Side-chain substitutions in a minibinder against the bacterial signal transduction protein TRAP

The starting design is a 94-residue minibinder that lays its sheet across a helical surface of TRAP and pairs one strand with a strand of the target. All structures and changes in binding described here come from computation, and none from measurement.

Target sequence: MSLTVNLYYTGKNGSAKRFIEAMINEGIVARIKAQPGNLKYDYFLSYEDPETVLLIDSWINQEALDKHHASDMMKEIAALRDKYDLHMKMERYKEDNGSHNDDHFLRK

Starting binder sequence: MKRTRTIYRNGHEAEVEFDEDGEILTVRFRGFAVYAFKLPGPNGKPIFSVELFPIDDRFMVFEQPKIKVPTEDVDKVAEVILDAVDEAVEEAER

Predicted complex (target, then binder):
Amino acid sequence: MSLTVNLYYTGKNGSAKRFIEAMINEGIVARIKAQPGNLKYDYFLSYEDPETVLLIDSWINQEALDKHHASDMMKEIAALRDKYDLHMKMERYKEDNGSHNDDHFLRK
Amino acid sequence: MKRTRTIYRNGHEAEVEFDEDGEILTVRFRGFAVYAFKLPGPNGKPIFSVELFPIDDRFMVFEQPKIKVPTEDVDKVAEVILDAVDEAVEEAER
Repeated sequence: MSLTVNLYYTGKNGSAKRFIEAMINEGIVARIKAQPGNLKYDYFLSYEDPETVLLIDSWINQEALDKHHASDMMKEIAALRDKYDLHMKMERYKEDNGSHNDDHFLRK
Repeated sequence: MKRTRTIYRNGHEAEVEFDEDGEILTVRFRGFAVYAFKLPGPNGKPIFSVELFPIDDRFMVFEQPKIKVPTEDVDKVAEVILDAVDEAVEEAER
């Protein structure tokens, strides 16, 4: 079952945006997208709060996400988070298979 | 080479894994997968940066605490991690 984690990074004095720039310029985003099981890894800027950025981080399953979190690349990411002094809030979502009666909706 | 250790705390089991070089510590405890990374700290002294990742449905929304442990003692880092997870679980169960 796939899962998506929304990660809200909040910094000060534009540090969250600079963190994104470093993630891109150092090739980390590209390497994450190339990892097995990554479905999405996209950054967005908050329109209403210029100090907050959103990462939409989707993986094919928990095992793939766990392997990503245990990787040496996460050490690079942790160092950047520390350098830019970011606060992180997580929202975890799982794939919605619906609450439907499968027999009721399955015609094929 | 990685080493794995089991720690029991308040009736719950924690699985602690660390590499031989002491650069990465992984803890699975009470619905969290926690990773601690050894980074350069002030004045060249090392510090562990700790990141808590919920893997339990009880923690669909989670605010990451800022945890930095200025030590090379991985057992001390593990203890700080277990304390942080216990606090997060107690807050969620309140």

Binder Tyr35, Phe37 and Leu39 rest on the target's helices between His69 and Ala79. Binder Met60, Phe62 and Gln64 form backbone hydrogen bonds with target Arg92, Met90 and Met88, respectively, and salt bridges surround both patches. Each mutant is made from the running best, initially this design, and compared with it.

1. In this binder, changing glutamate 63 to glutamine is predicted to leave binding about the same. The residue, on strand 6, trades packing against target His87 for packing against target Lys89 and a hydrogen bond to the target's Met88 backbone. The exchange appears even, and glutamate stays.

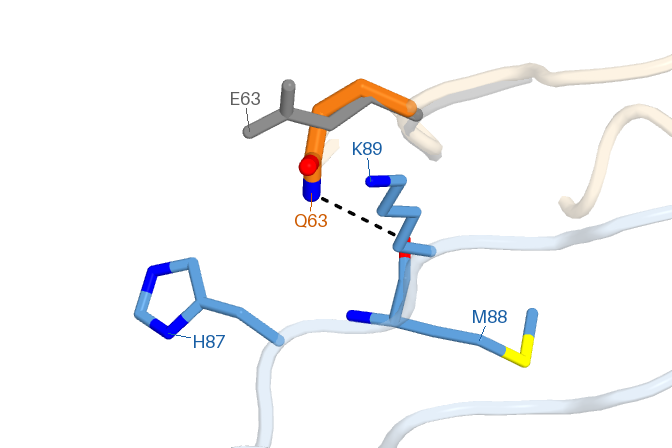
Glutamate 63 to glutamine beside target His87, Met88 and Lys89, with the old side chain gray, the new one orange and target residues blue. Each close-up shows one of several predicted models, with close polar atoms joined by dashes; some don't hold up in repeat predictions, and the text doesn't count them.

2. The predicted effect of phenylalanine 53 to glutamate, judged against the running best, is neutral. On strand 5, the ring lies against target His69 and Met90. Glutamate loses the methionine contact but hydrogen-bonds to target Gln62 and His69 and forms a salt bridge with target Arg92. Repulsion from nearby target Asp66 may offset these gains, and the substitution is dropped.

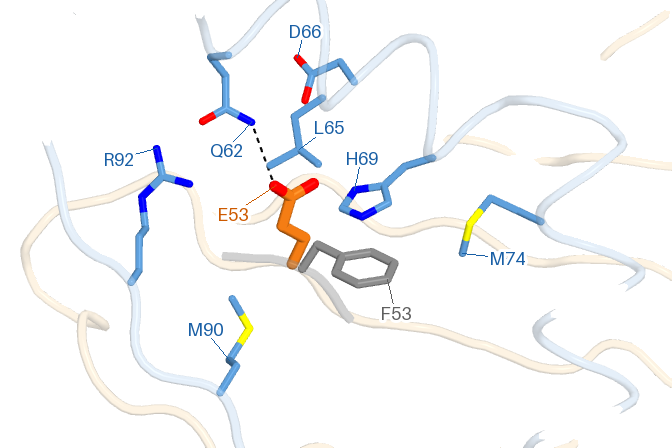
Phenylalanine 53 to glutamate among target Gln62, Asp66, His69, Met90 and Arg92.

3. On this prediction, glutamate 51 to methionine would make binding far weaker. The strand 5 glutamate lies against target Arg81 and pairs with its charge, which uncharged methionine cannot neutralize. The lost salt bridge is a plausible cause, although the mutant cannot be placed reliably on the target. Glutamate is retained.

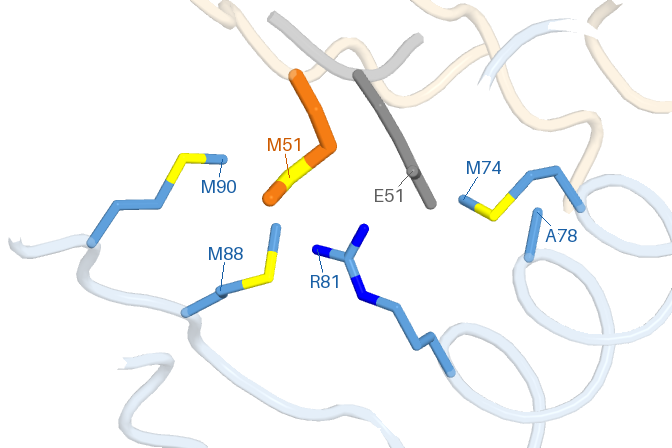
Glutamate 51 to methionine, overlaid on the earlier pose, near target Ala78, Arg81 and Met88.

4. Per the model, binding after phenylalanine 62 to methionine moves neither up nor down. This strand 6 position keeps its backbone bond to target Met90 and now packs against it too. Elsewhere, binder Asp57 gains a salt bridge to target Arg92 while binder Glu51 loses its packing against target Arg81. The running best is unchanged.

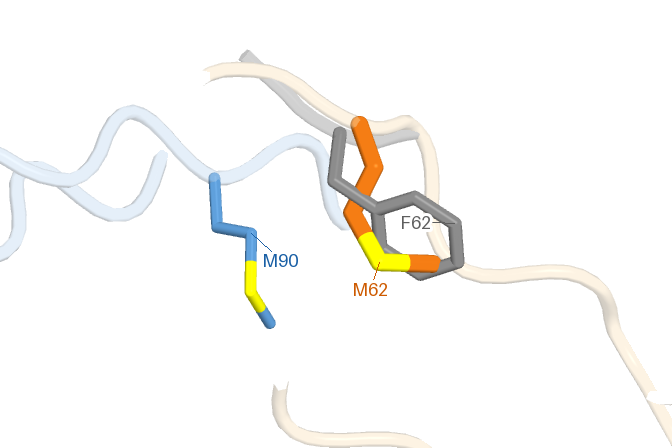
Phenylalanine 62 to methionine beside target Met90.

5. If the binder takes on phenylalanine 37 to tryptophan, its engagement with the target is expected to be preserved. Both rings reach from strand 4 to target Met74, Lys75 and Ala78. The site seems to accept extra bulk without rewarding it, and tryptophan is not adopted.

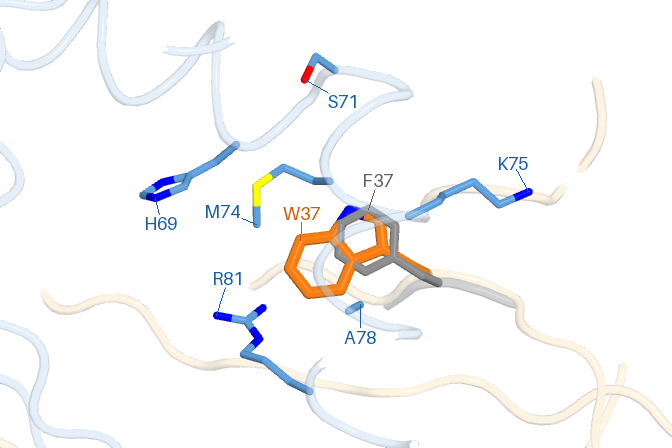
Phenylalanine 37 to tryptophan near target Met74, Lys75 and Ala78.

6. In this binder, phenylalanine 37 to tyrosine greatly boosts predicted binding. The ring keeps the same target neighbours, and the residue adds a hydrogen bond to the backbone of target His69. Binder Glu23 and Ile24 also settle against target Lys75. Since the larger tryptophan brings no benefit, the well-placed hydroxyl is the likely cause. This mutant becomes the running best.

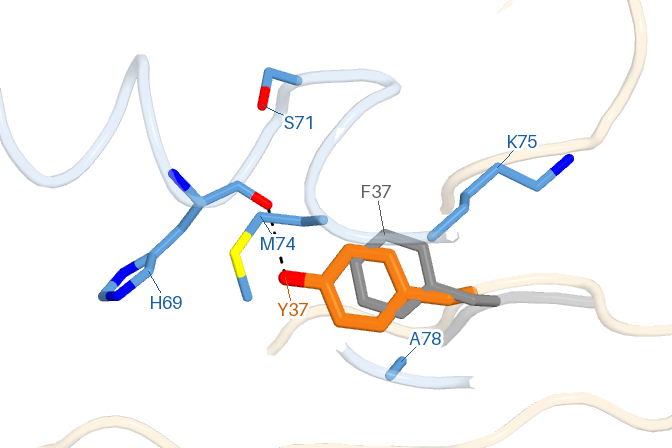
Phenylalanine 37 to tyrosine near target His69, Met74, Lys75 and Ala78.

7. The computed effect of tyrosine 35 to phenylalanine with phenylalanine 62 to isoleucine is a reduction in binding. On strand 4, Phe35 still meets target His69 and Ala70 but lacks the hydroxyl. Ile62 keeps the backbone bond to target Met90 but loses the packing that Phe62 makes there in the running best. Either substitution could be responsible, and neither is kept.

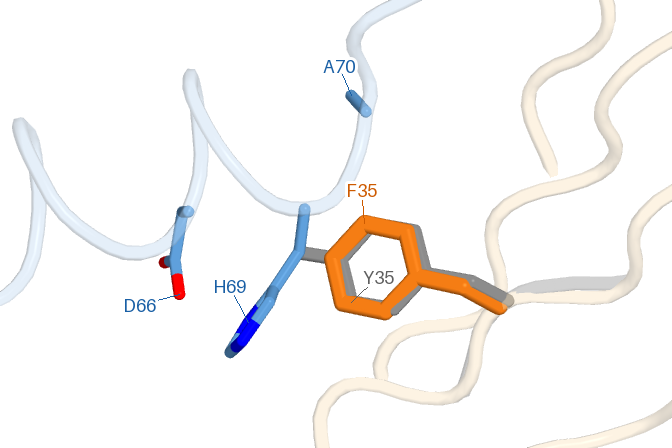
Tyrosine 35 to phenylalanine beside target Asp66, His69 and Ala70.

8. On this prediction, methionine 60 to phenylalanine with phenylalanine 62 to tryptophan would make binding little different. Loop residue 60 stops packing against target Arg92, tryptophan still covers target Met90, and both backbone bonds persist. The strand pairing appears to tolerate these larger side chains, but the running best stands.

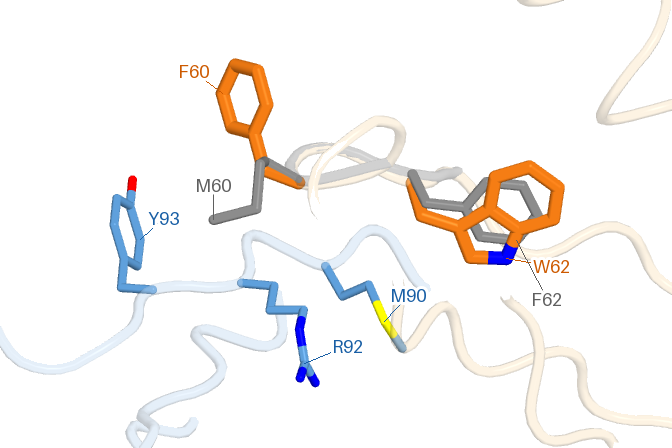
Methionine 60 to phenylalanine and phenylalanine 62 to tryptophan along target Met90, Arg92 and Tyr93.

9. Per the model, binding after lysine 38 to asparagine with phenylalanine 62 to methionine moves downward. Residue 38, on strand 4, only grazes target Lys75 in either form, and Met62 preserves the contacts with target Met90. The contacts do not explain the decline. Methionine's earlier neutrality casts suspicion on Asn38, although that comparison has a different background. Both are discarded.

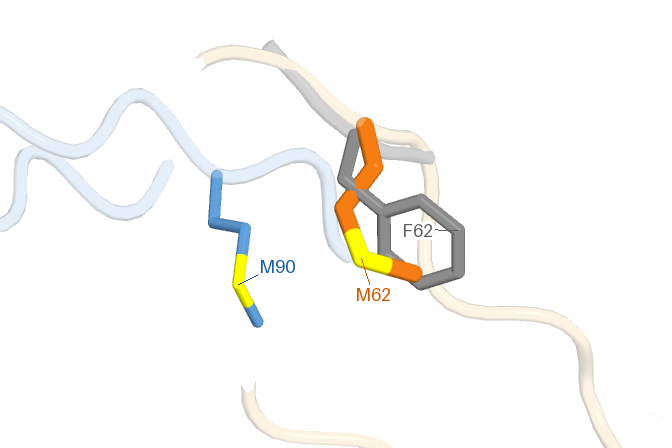
Phenylalanine 62 to methionine next to target Met90.

10. If the binder takes on phenylalanine 53 to serine and methionine 60 to alanine, its engagement is expected to be enhanced. Serine gives up the ring's packing against target His69 and Met90, merely brushing the histidine. Alanine keeps the backbone bond to target Arg92 without packing against it. These losses do not account for a gain, and neither substitution can be credited alone. Both enter the running best.

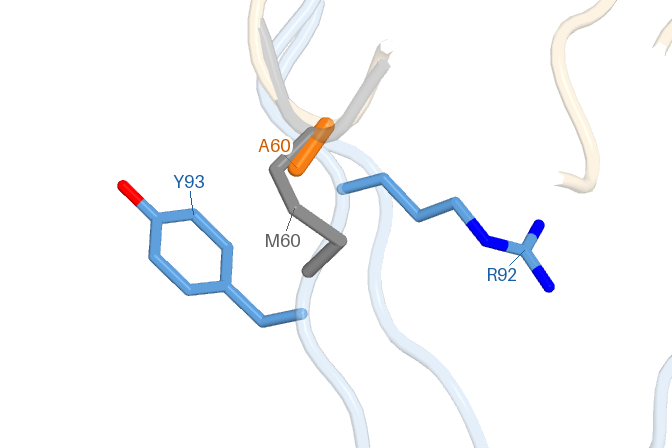
Methionine 60 to alanine beside target Arg92 and Tyr93.

11. In this binder, leucine 39 to lysine with lysine 68 to isoleucine sharply reduces modelled binding. Leu39, on strand 4, covers target Lys75, Ala78 and Ala79, while Lys68, on strand 7, forms a salt bridge with target Asp82. In the mutant, Lys39 takes over that bridge and Ile68 hardly reaches the aspartate. Relocating the charge apparently cannot make up for the lost packing, though the two effects are not separated. The pair is rejected.

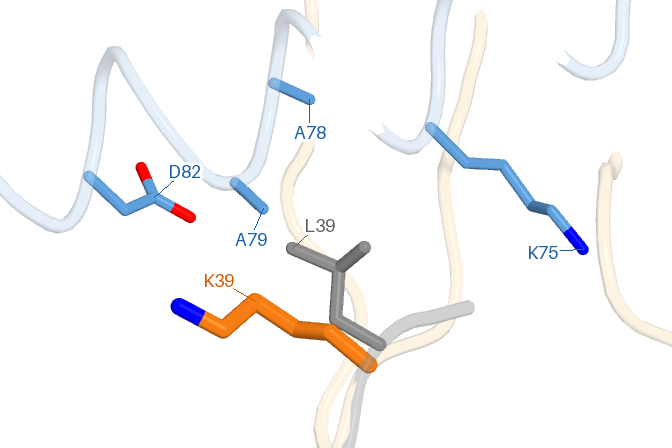
Leucine 39 to lysine near target Lys75, Ala78, Ala79 and Asp82.

12. The predicted effect of serine 49 to proline is a large reduction in binding. Serine has only marginal contact with target Ala78, yet the mutant finds no dependable placement. Proline lacks an amide hydrogen and constrains the backbone, so it may distort strand 5, which also carries Glu51. Serine stays.

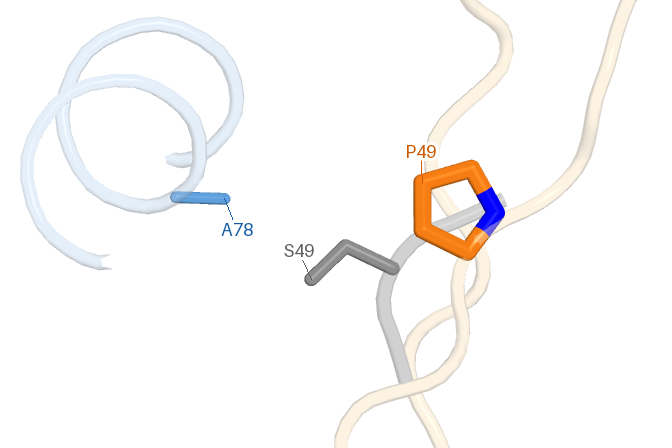
Serine 49 to proline, overlaid on the earlier pose, near target Ala78.

13. On this prediction, isoleucine 55 to threonine would leave binding much as it is. Either loop residue only skims target Gln62 and Arg92, so the added polarity probably has little to act on. Isoleucine is retained.

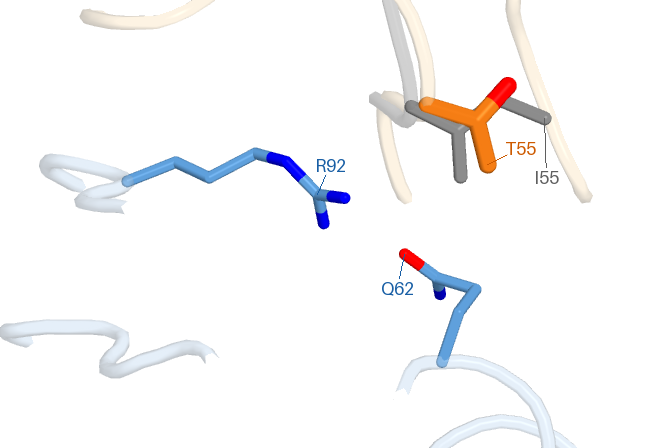
Isoleucine 55 to threonine near target Gln62 and Arg92.

14. Per the model, binding after phenylalanine 62 to asparagine moves steeply downward. The backbone bond to target Met90 survives, but the packing against it disappears, and binder Tyr35 loses contact with target Ala70. Methionine and tryptophan both supply that packing in tolerated mutants, suggesting that position 62 needs a hydrophobic side chain with enough reach. Phenylalanine stays.

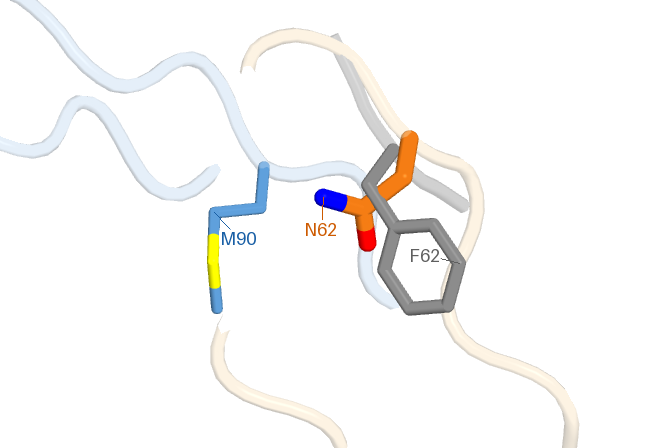
Phenylalanine 62 to asparagine beside target Met90.

15. If the binder takes on tyrosine 35 to isoleucine and alanine 60 to aspartate, its engagement is expected to be severely impaired. In the running best, Tyr35 hydrogen-bonds to target Asp66 and rests on target His69 and Ala70, whereas isoleucine reaches only the histidine. Asp60 retains the backbone bond to target Arg92. The lost contacts point toward position 35, but a cost from the new charge cannot be excluded. Neither substitution is kept.

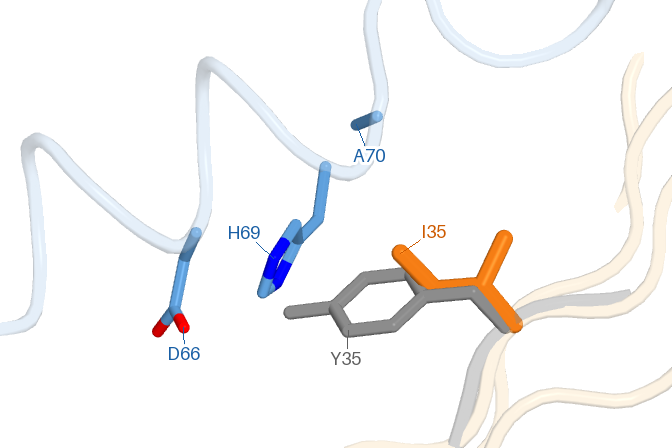
Tyrosine 35 to isoleucine beside target Asp66, His69 and Ala70.

16. In this binder, glycine 22 to threonine boosts predicted binding. The loop glycine has no consistent contact with the target, whereas threonine lies against target Asp72 and makes a backbone hydrogen bond to target Lys75. Binder Ile24 also gains contact with target Ala70. This wider footprint seems to outweigh a lost salt bridge between binder Glu23 and target Lys75, and the mutant becomes the running best.

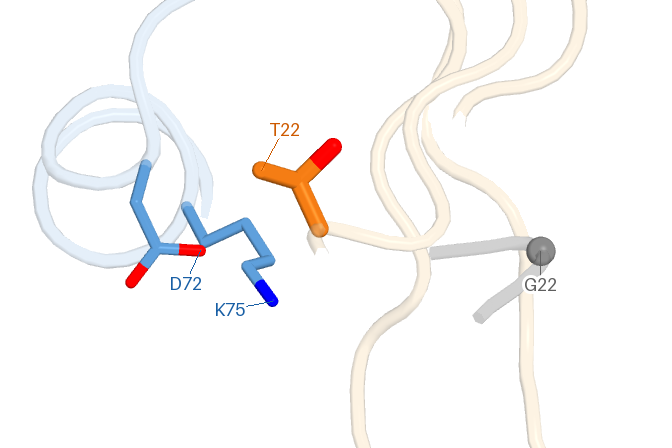
Glycine 22 to threonine near target Asp72 and Lys75, with the old binder overlaid on the new pose.

17. The computed effect of isoleucine 55 to methionine on binding is neutral. Both side chains here rest against target Gln62, though neighbouring binder Pro54 loses its backbone hydrogen bond to target Arg92. As with threonine, the position appears permissive, and isoleucine stays.

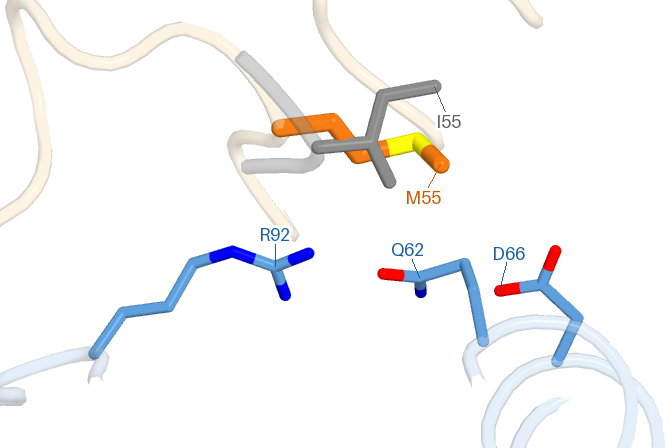
Isoleucine 55 to methionine near target Gln62, Asp66 and Arg92.

The best design overall is mutant 16, which carries Thr22, Tyr37, Ser53 and Ala60. It is predicted to bind far better than the starting design, and its interface is modelled with confidence.

Final binder sequence: MKRTRTIYRNGHEAEVEFDEDTEILTVRFRGFAVYAYKLPGPNGKPIFSVELSPIDDRFAVFEQPKIKVPTEDVDKVAEVILDAVDEAVEEAER

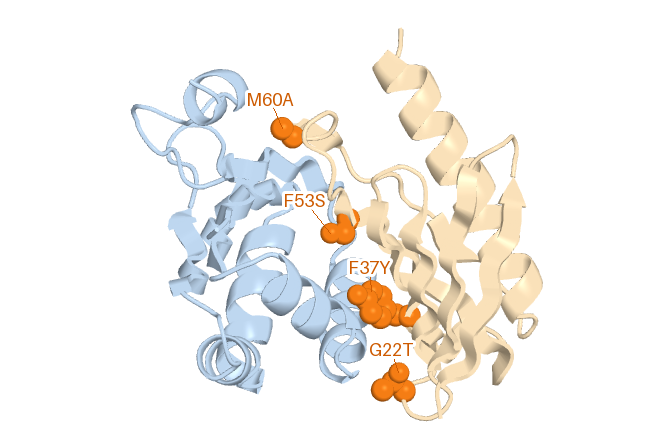
The final complex, with the target pale blue, the binder pale orange and side chains that differ from the start as orange spheres.

Over the target's helices, the predictions favor a tyrosine at binder position 37 that combines ring packing with a hydrogen bond to the target's His69 backbone, and a threonine at 22 that reaches target Asp72. Along the paired strand, they favor a large hydrophobic residue at 62 against target Met90, and nearby, a glutamate at 51 facing target Arg81. Paired substitutions give less direct support for keeping binder Tyr35, Lys38, Leu39 and Lys68, and for small residues at 53 and 60 together. Binder positions 55 and 63 tolerate the substitutions tried. The changes to avoid are proline within strand 5, a short polar residue at 62, loss of the charge at 51, and combinations that strip packing from the target's helices.